# Editing a nanobody against a Streptomyces carrier domain-containing protein

The target was a carrier domain-containing protein from Streptomyces.

Target sequence: MFNGAANEAFSDVDGISRVIGAEMGDILSRVPLTPDEDFAASGGDSLRAVDLINRLVDRWHPVEGDAAERLRAALVTAVFDQATPGHLAAVVVAESRPPAT

Starting nanobody, numbered sequentially along its chain: EVQLVESGGGLVQPGGSLRLSCAASGSLSNIIVKAWYRQAPGKGRELVAGIDSGGNTEYADSVKGRFTISRDNAKNTLYLQMNSLRPEDTAVYYCAFLKRDTPLNTFFFYWGQGTLVTVSS

This is the structural model for those sequences.
Amino acid sequence: MFNGAANEAFSDVDGISRVIGAEMGDILSRVPLTPDEDFAASGGDSLRAVDLINRLVDRWHPVEGDAAERLRAALVTAVFDQATPGHLAAVVVAESRPPAT
Amino acid sequence: EVQLVESGGGLVQPGGSLRLSCAASGSLSNIIVKAWYRQAPGKGRELVAGIDSGGNTEYADSVKGRFTISRDNAKNTLYLQMNSLRPEDTAVYYCAFLKRDTPLNTFFFYWGQGTLVTVSS
């Protein structure tokens, strides 16, 4: 049972970057990408980008709802802007914080 | 905006076949990916199959060789042919379009309402 797993997603940008790099590597059938390696430059196309986004949303918001939809929207924008593990990790951290009231 | 309406779901026996359809309407320029997702109870949405503007396709490993995504651009319709269905394919299936908004260079997923596929004896 994954007790405490959510803390990894919210407290460690470097750890999140490492997880994202591994997901990218799995999709591209290669070793994990470093925080500065671009997914598109490493062979990621639009279909693989959609797969990546789905995997990341499922990892950090596995129950569909408003939070999952917000993360998906932020990730799709980020992936088609700069698809590095470091950049996407920052997006995951930013979307994990409660929205301002 | 984009409206998507799925159809073709239903109850089918293991080993059976179904063909899902997704009728699209609205502003259909700059659609970069068309996809089928599914969501089983208690799980997140899983990408099942995708097709890009150039006709390239991608499939989840669990459906390769059994499912075929296709499109009819003249009818603005996306299809999913599902053969050799298994109980683990039971889910609500969603059509999704990824659209690029060129004035702002932003990207949006549009979703249909879903169609239920139940694979059971």

All structures and effects on binding described here are computed estimates, and none has been checked by experiment.

## N56V, L98I and F107L

The first mutant combined N56V in CDR2 with L98I and F107L in CDR3, and its predicted affinity was far lower than that of the starting design. The binder's Leu98 and Phe107 had both rested against Val76 and Phe80, a hydrophobic patch on a target helix, while Asn56 only grazed the target's Leu47. The mutant had no reliable binding pose. Reshaping both CDR3 side chains may have spoiled their fit, but the three edits could not be separated.

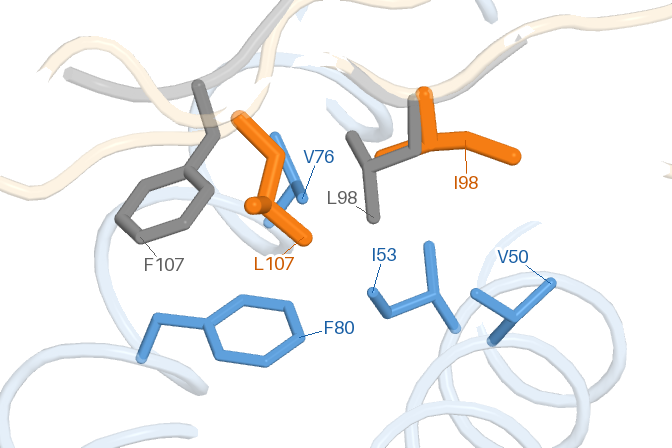
F107L and L98I near the target's Val50, Ile53, Val76 and Phe80, with the mutant laid onto the earlier pose, old side chains in gray, new ones in orange and target residues in blue. Each close-up shows one of several predicted models, with close polar atoms joined by dashes; only those that persist from model to model count as bonds in the text.

## G50S

G50S, in CDR2, was computed to be strongly unfavorable compared with the starting design. The binder's Gly50 had lain at the edge of contact with the target's Leu47, and with serine there the complex could not be modelled with confidence. There may have been little room for a side chain, even a small one.

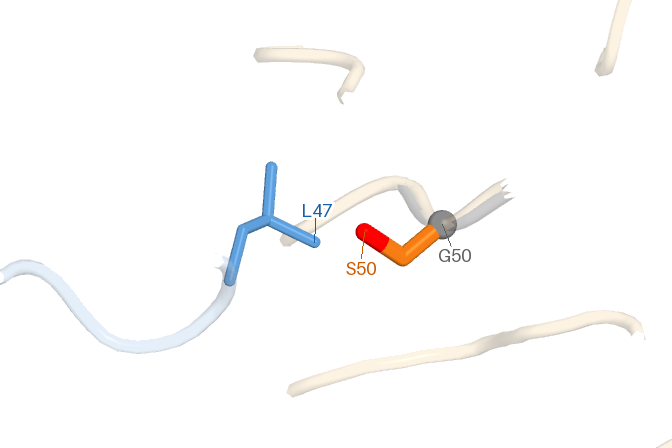
G50S beside the target's Leu47, with the mutant laid onto the earlier pose.

## F107P

With F107P alone, the modelled interaction got much weaker. The binder's phenylalanine had covered the target's Val76 and Phe80, whereas the proline mutant found no dependable pose. Proline offers less surface and restricts the backbone, a change that CDR3 apparently did not accommodate in this particular sequence.

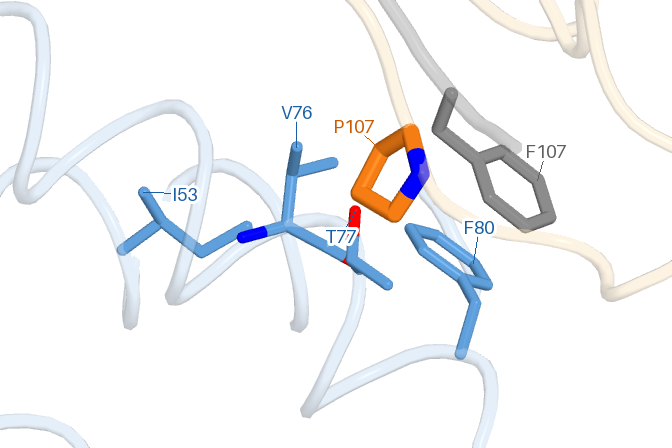
F107P near the target's Ile53, Val76, Thr77 and Phe80, superimposed on the earlier pose.

## F109L

The F109L mutant was expected to be a far weaker binder than the starting design. In CDR3, Phe109 had reached across the target's Val50, Arg72 and Val76. Leucine kept the hydrophobic character but gave no trustworthy complex, perhaps because the starting design relied on the reach of the ring.

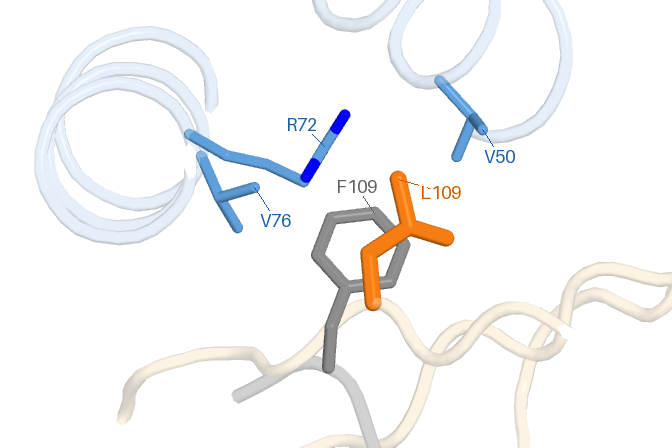
F109L with the target's Val50, Arg72 and Val76.

## G50M

Predicted affinity was much lower with G50M. Methionine might seem a natural partner for the target's Leu47, which the binder's glycine had only brushed, yet no convincing pose emerged. With both a polar and a hydrophobic replacement faring poorly, crowding looked a likelier cause than polarity.

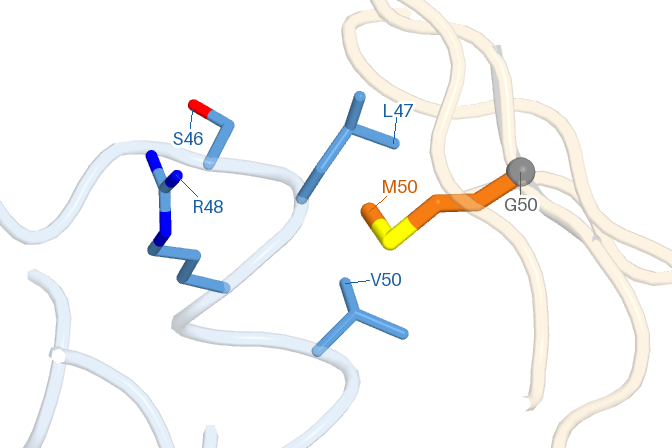
G50M near the target's Ser46, Leu47, Arg48 and Val50, laid onto the earlier pose.

## I32V, D52W and E58F

Together, I32V in CDR1 and D52W and E58F in CDR2 were computed to be highly unfavorable. The binder's Ile32 had leaned on the target's Phe80, and Asp52 and Glu58 had both lain against the target's Leu47. The mutant's placement was uncertain. Two bulky rings could have crowded that leucine, although the shortening at position 32 may also have mattered.

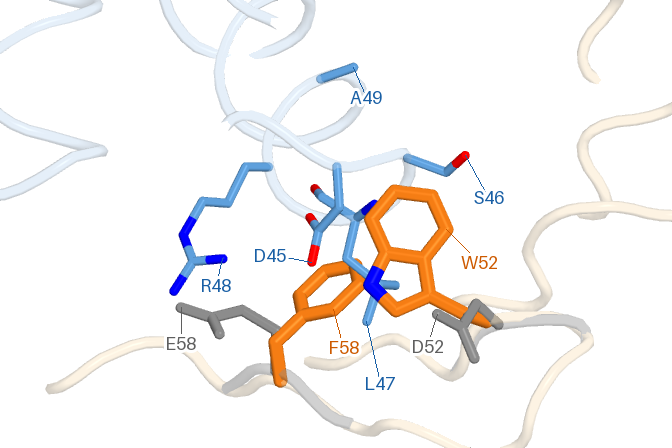
D52W and E58F near the target's Asp45, Ser46, Leu47, Arg48 and Ala49, shown on the earlier pose.

## D52R

The modelled interaction became far weaker with D52R. The binder's short Asp52 had sat against the target's Leu47, and arginine left no well-defined complex. A positive charge might have been expected to suit the target's nearby Asp45, but the much longer side chain may not have fitted.

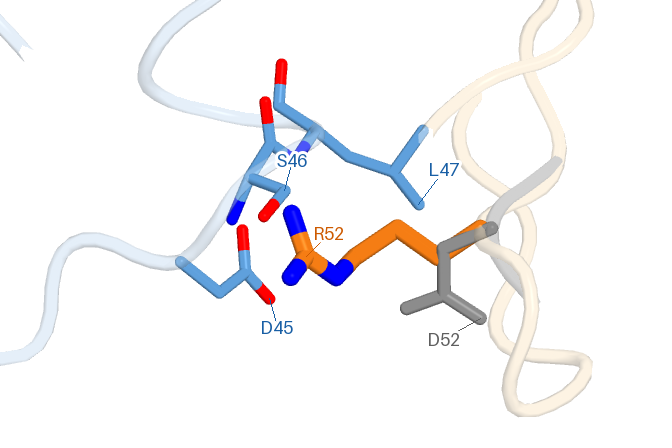
D52R beside the target's Asp45, Ser46 and Leu47, with the mutant placed in the earlier pose.

## F109M

F109M was also expected to give a much weaker binder than the starting design. Nothing could be assigned with confidence in place of the contacts between the binder's Phe109 and the target's Val50, Arg72 and Val76. Methionine is long and nonpolar, but its flexibility may have made it a poor stand-in for a rigid ring in this setting.

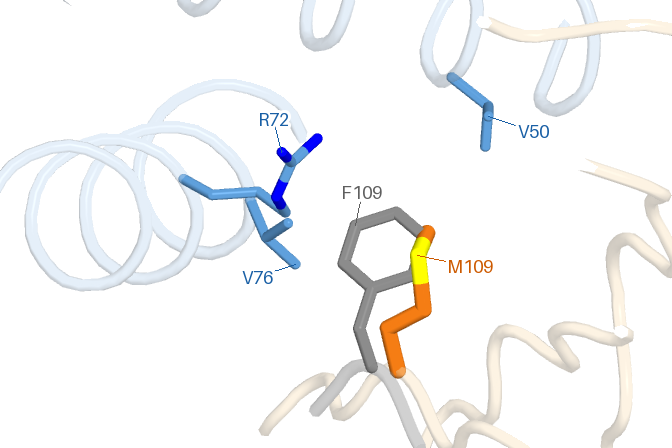
F109M among the target's Val50, Arg72 and Val76.

## F109H

For F109H, predicted affinity was far lower. Histidine kept a flat ring at the binder position facing the target's Val50, Arg72 and Val76, yet the mutant did not settle into a credible pose. Its smaller, more polar ring was plausibly a poor match for the two valines.

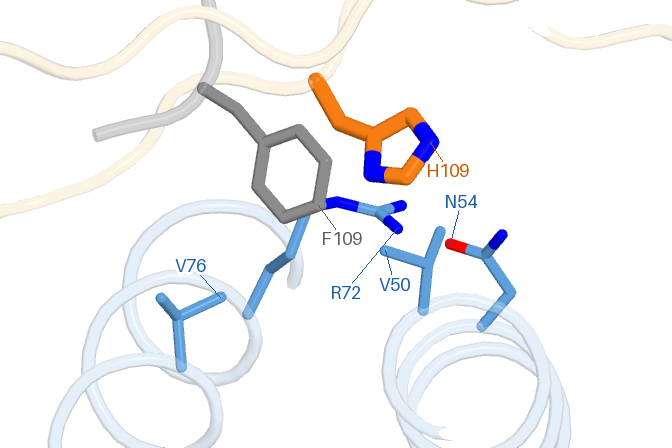
F109H with the target's Val50, Asn54, Arg72 and Val76.

## I32V, T57I and F107L

The combination of I32V, T57I and F107L was computed to be very unfavorable against the starting design, still the best design so far. The binder's Ile32 and Phe107 had both touched the target's Phe80, with Phe107 also meeting Val76, while Thr57 in CDR2 hardly reached the target's Leu47. No reliable pose remained. Trimming two neighbors of Phe80 could have loosened that end of the interface, though no single edit could be blamed.

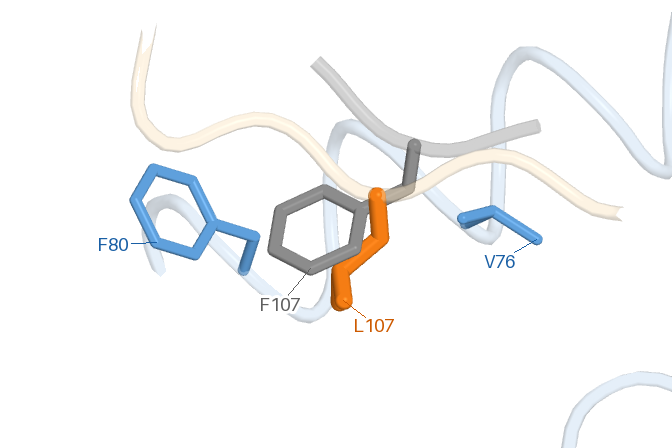
F107L opposite the target's Val76 and Phe80.

## F108A

The F108A mutant was expected to be a far stronger binder than the starting design, and it became the best design so far. Neither Phe108 nor the alanine that replaced it in CDR3 made a steady contact with the target, so direct contacts did not explain the gain. Removing the ring may have let the loop sit differently between the binder's contacting residues 107 and 109. Later mutants all carried Ala108.

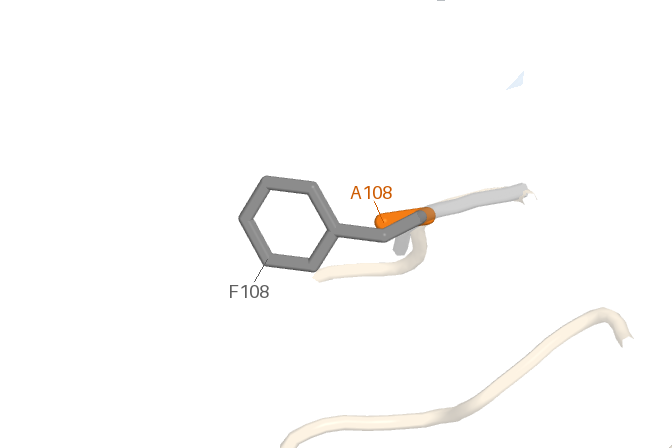
F108A in the binder, with no target residue close enough to be drawn.

## I51F, D52Y and F107L

Adding I51F, D52Y and F107L lowered predicted affinity relative to the F108A design. The binder also took up a different pose. Its Ile51 had skimmed the target's Leu47 and its Asp52 had pressed against it. Now Phe51 skimmed the target's Val31, and Tyr52 hydrogen-bonded to the target's Asp26 while lying against that residue, Ser29 and Arg30.

The binder's residue 107 left the target's Val76 and Phe80 for Ala22 and Glu23, with a backbone hydrogen bond to the target's Arg59. These new contacts on a more polar surface apparently did not make up for the ones given up.

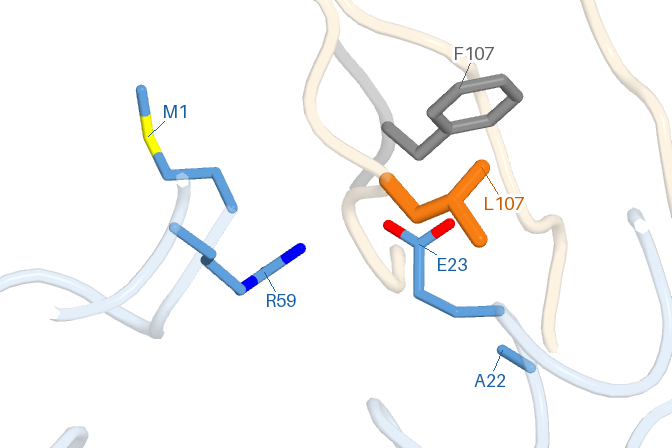
F107L near the target's Met1, Ala22, Glu23 and Arg59, with the old binder laid onto the new pose.

## D52E

D52E was computed to be strongly unfavorable relative to the best design so far. The binder's glutamate rested against the target's Leu47 just as aspartate had, so the contacts gave no clear explanation. Since the charge was unchanged, the extra length was the natural suspect, in keeping with the other large replacements at position 52.

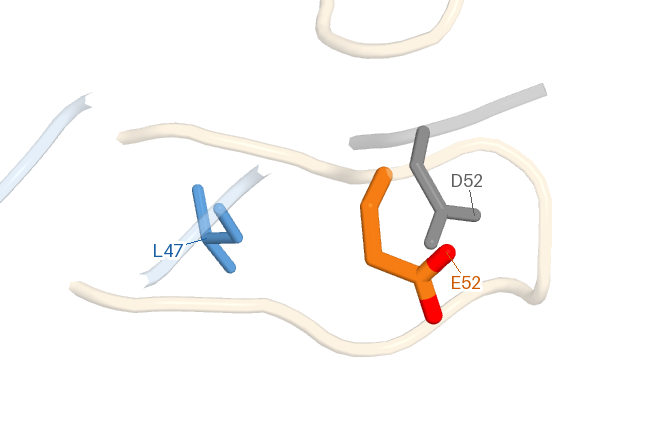
D52E next to the target's Leu47.

## F107L

When F107L was the only edit to the F108A design, the modelled interaction got much weaker. Leucine still met the target's Val76 and Phe80, but the pose shifted. The binder's Leu98 lost touch with Val76, and its framework Trp111 came away from the target's Arg72. The branched side chain may have seated the loop differently, showing that an edit can keep its own partners while disturbing other contacts.

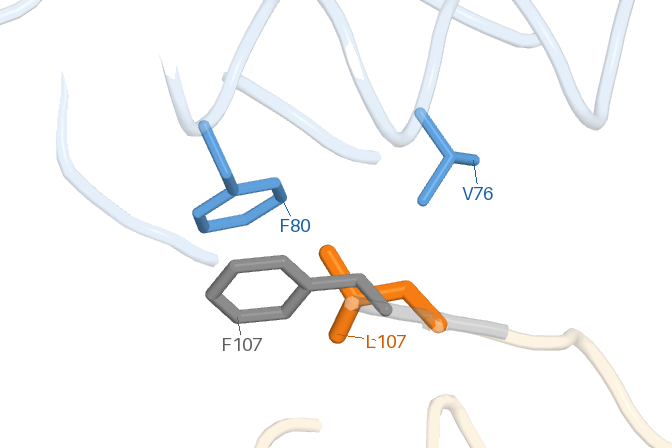
F107L against the target's Val76 and Phe80.

## I32L, E58N and F109R

A mutant carrying I32L, E58N and F109R was expected to be a much weaker binder than the best design so far. In that design, the binder's Ile32 only grazed the target's Ser46, while Glu58 lay against the target's Leu47 and formed a salt bridge with Arg48. The binder's Phe109 still spanned the target's Val50, Arg72 and Val76.

The mutant could not be placed with confidence. Asparagine removed the charge needed for the salt bridge, and arginine brought a positive charge toward the target's Arg72 and two valines. Either could have contributed.

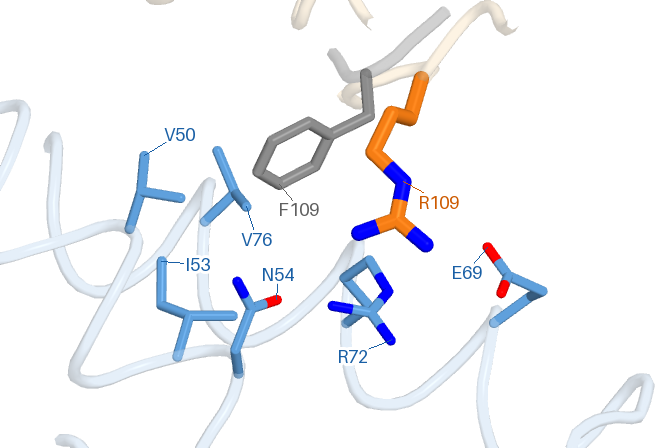
F109R near the target's Val50, Ile53, Asn54, Glu69, Arg72 and Val76.

## G50W, I51M and T57R

Predicted affinity was far lower after G50W, I51M and T57R were made together in CDR2. All three original binder residues had only marginal contact with the target's Leu47, and the mutant had no dependable pose. Tryptophan fitted the earlier suggestion of limited room at position 50, although its effect was not isolated here.

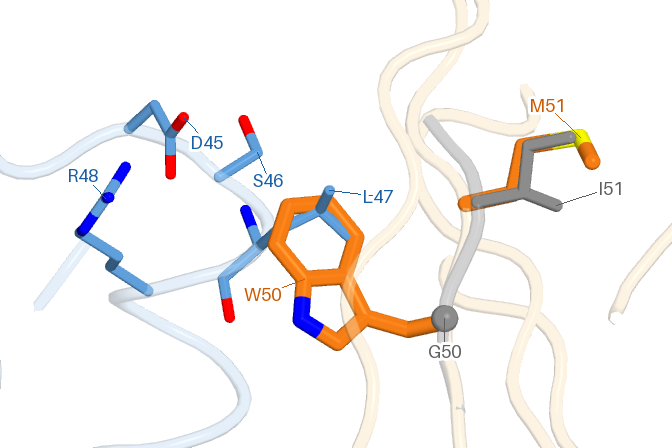
G50W and I51M near the target's Asp45, Ser46, Leu47 and Arg48, superimposed on the earlier pose.

## L98P

L98P made the modelled interaction much weaker than in the F108A design. The binder's Leu98 had nestled against the target's Val76 and Phe80, and with proline no credible complex formed. Proline shortens the side chain and removes a backbone hydrogen-bond donor, so it may have disturbed both the packing and the base of CDR3.

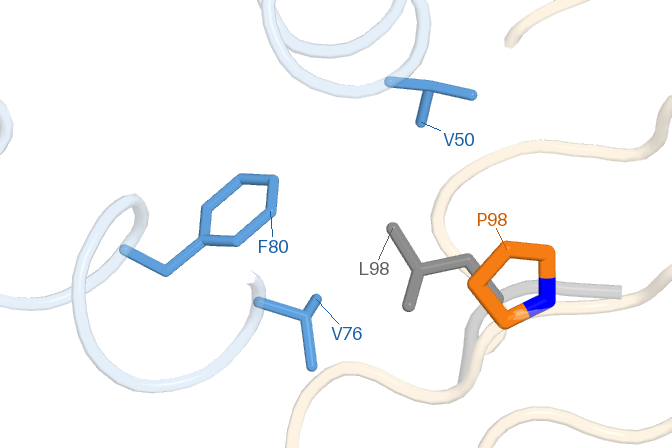
L98P near the target's Val50, Val76 and Phe80, laid onto the earlier pose.

## V33A, T57M and F107Q

The set V33A, T57M and F107Q was computed to be highly unfavorable. In CDR1, Val33 had fitted against the target's Ser46, Leu47 and Val50. The binder's Thr57 had lightly touched the target's Leu47, and Phe107 had covered Val76 and Phe80. The mutant's pose was unresolved. Shrinking one hydrophobic contact and making another polar could account for this, though the individual effects were unknown.

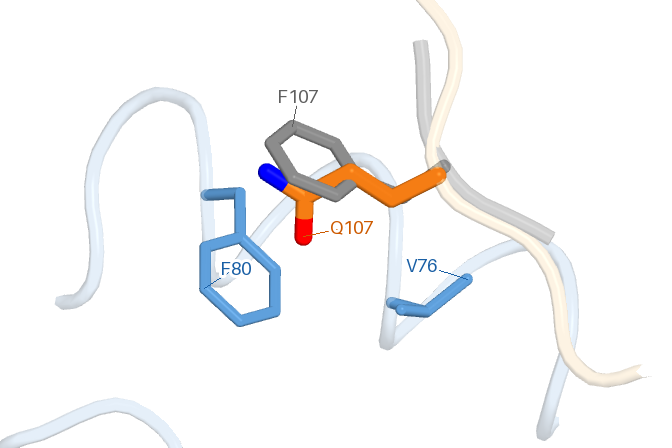
F107Q facing the target's Val76 and Phe80, shown on the earlier pose.

## E58L, F107P and F109L

With E58L, F107P and F109L, predicted affinity was higher than for the F108A design, and all three edits were kept. The binder's Leu58 gave up glutamate's salt bridge with the target's Arg48 and instead lay against the target's Leu47, Arg48 and Asp51, plausibly using their nonpolar portions. Pro107 retained contact with the target's Val76 and Phe80. Leu109 kept Arg72 but no longer reached Val50 or Val76, and the binder's Leu98 also lost Val76.

F107P and F109L had each been strongly unfavorable as single edits to the starting design. Here they accompanied each other, Leu58 and Ala108, so their effects probably depended on the surrounding sequence. No one edit could be credited with the gain.

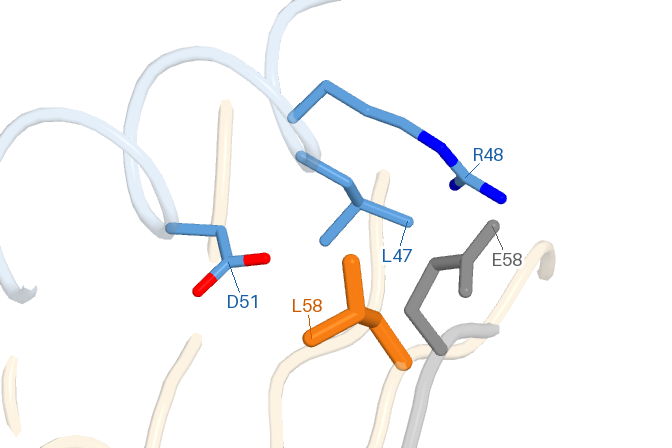
E58L with the target's Leu47, Arg48 and Asp51.

## The resulting design

The best design overall carried E58L, F107P, F108A and F109L. Its interface was modelled with confidence, and its predicted affinity was far higher than that of the starting nanobody.

Final sequence: EVQLVESGGGLVQPGGSLRLSCAASGSLSNIIVKAWYRQAPGKGRELVAGIDSGGNTLYADSVKGRFTISRDNAKNTLYLQMNSLRPEDTAVYYCAFLKRDTPLNTPALYWGQGTLVTVSS

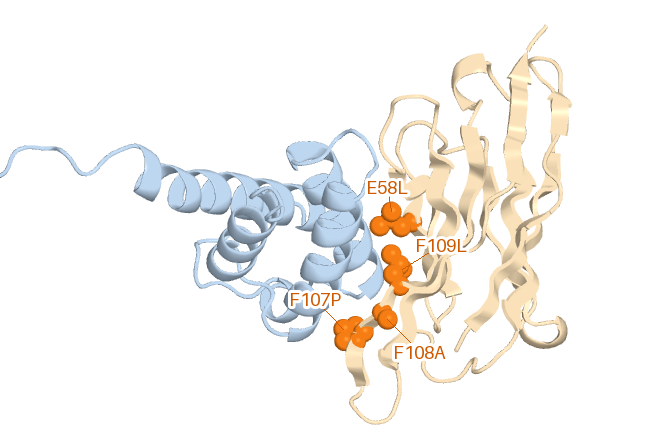
The whole final complex, with the target in pale blue, the binder in pale orange and side chains that differ from the start as orange spheres.

## What this target wants from a binder

The predictions favored a binder that covered two largely hydrophobic, helical patches. Around the target's Leu47 and Val50, the final binder used Val33, Asp52, Leu58 and its own framework Leu47. At the other patch, the binder's Pro107 met Val76 and Phe80, with Leu98 and Arg100 also against Phe80. Nearby, the binder's Leu109 and Trp111 lay against the target's Arg72.

The framework added polar contacts. The binder's Gly44, Arg45 and Leu47 made hydrogen bonds involving backbone atoms with the target's Pro62, Glu64 and Asn54, respectively, and its Gln39 rested against Glu64. These positions were never edited, so their importance was untested.

For side chains, the predictions favored glycine at binder position 50, leucine at 98 and a short aspartate at 52, despite its closeness to the target's like-charged Asp45. Alanine was much preferred to phenylalanine at 108, although neither steadily touched the target. Positions 107 and 109 suited nonpolar residues in particular combinations: two phenylalanines, or proline and leucine alongside Leu58 and Ala108.

The predictions argued against adding bulk at binder positions 50 and 52, placing proline at 98 or leucine at 107, and putting polar or charged side chains at 107 or 109, although some of that evidence came only from combined edits. They also favored judging CDR3 edits in context, since substitutions that fared poorly alone ended up together in the best design.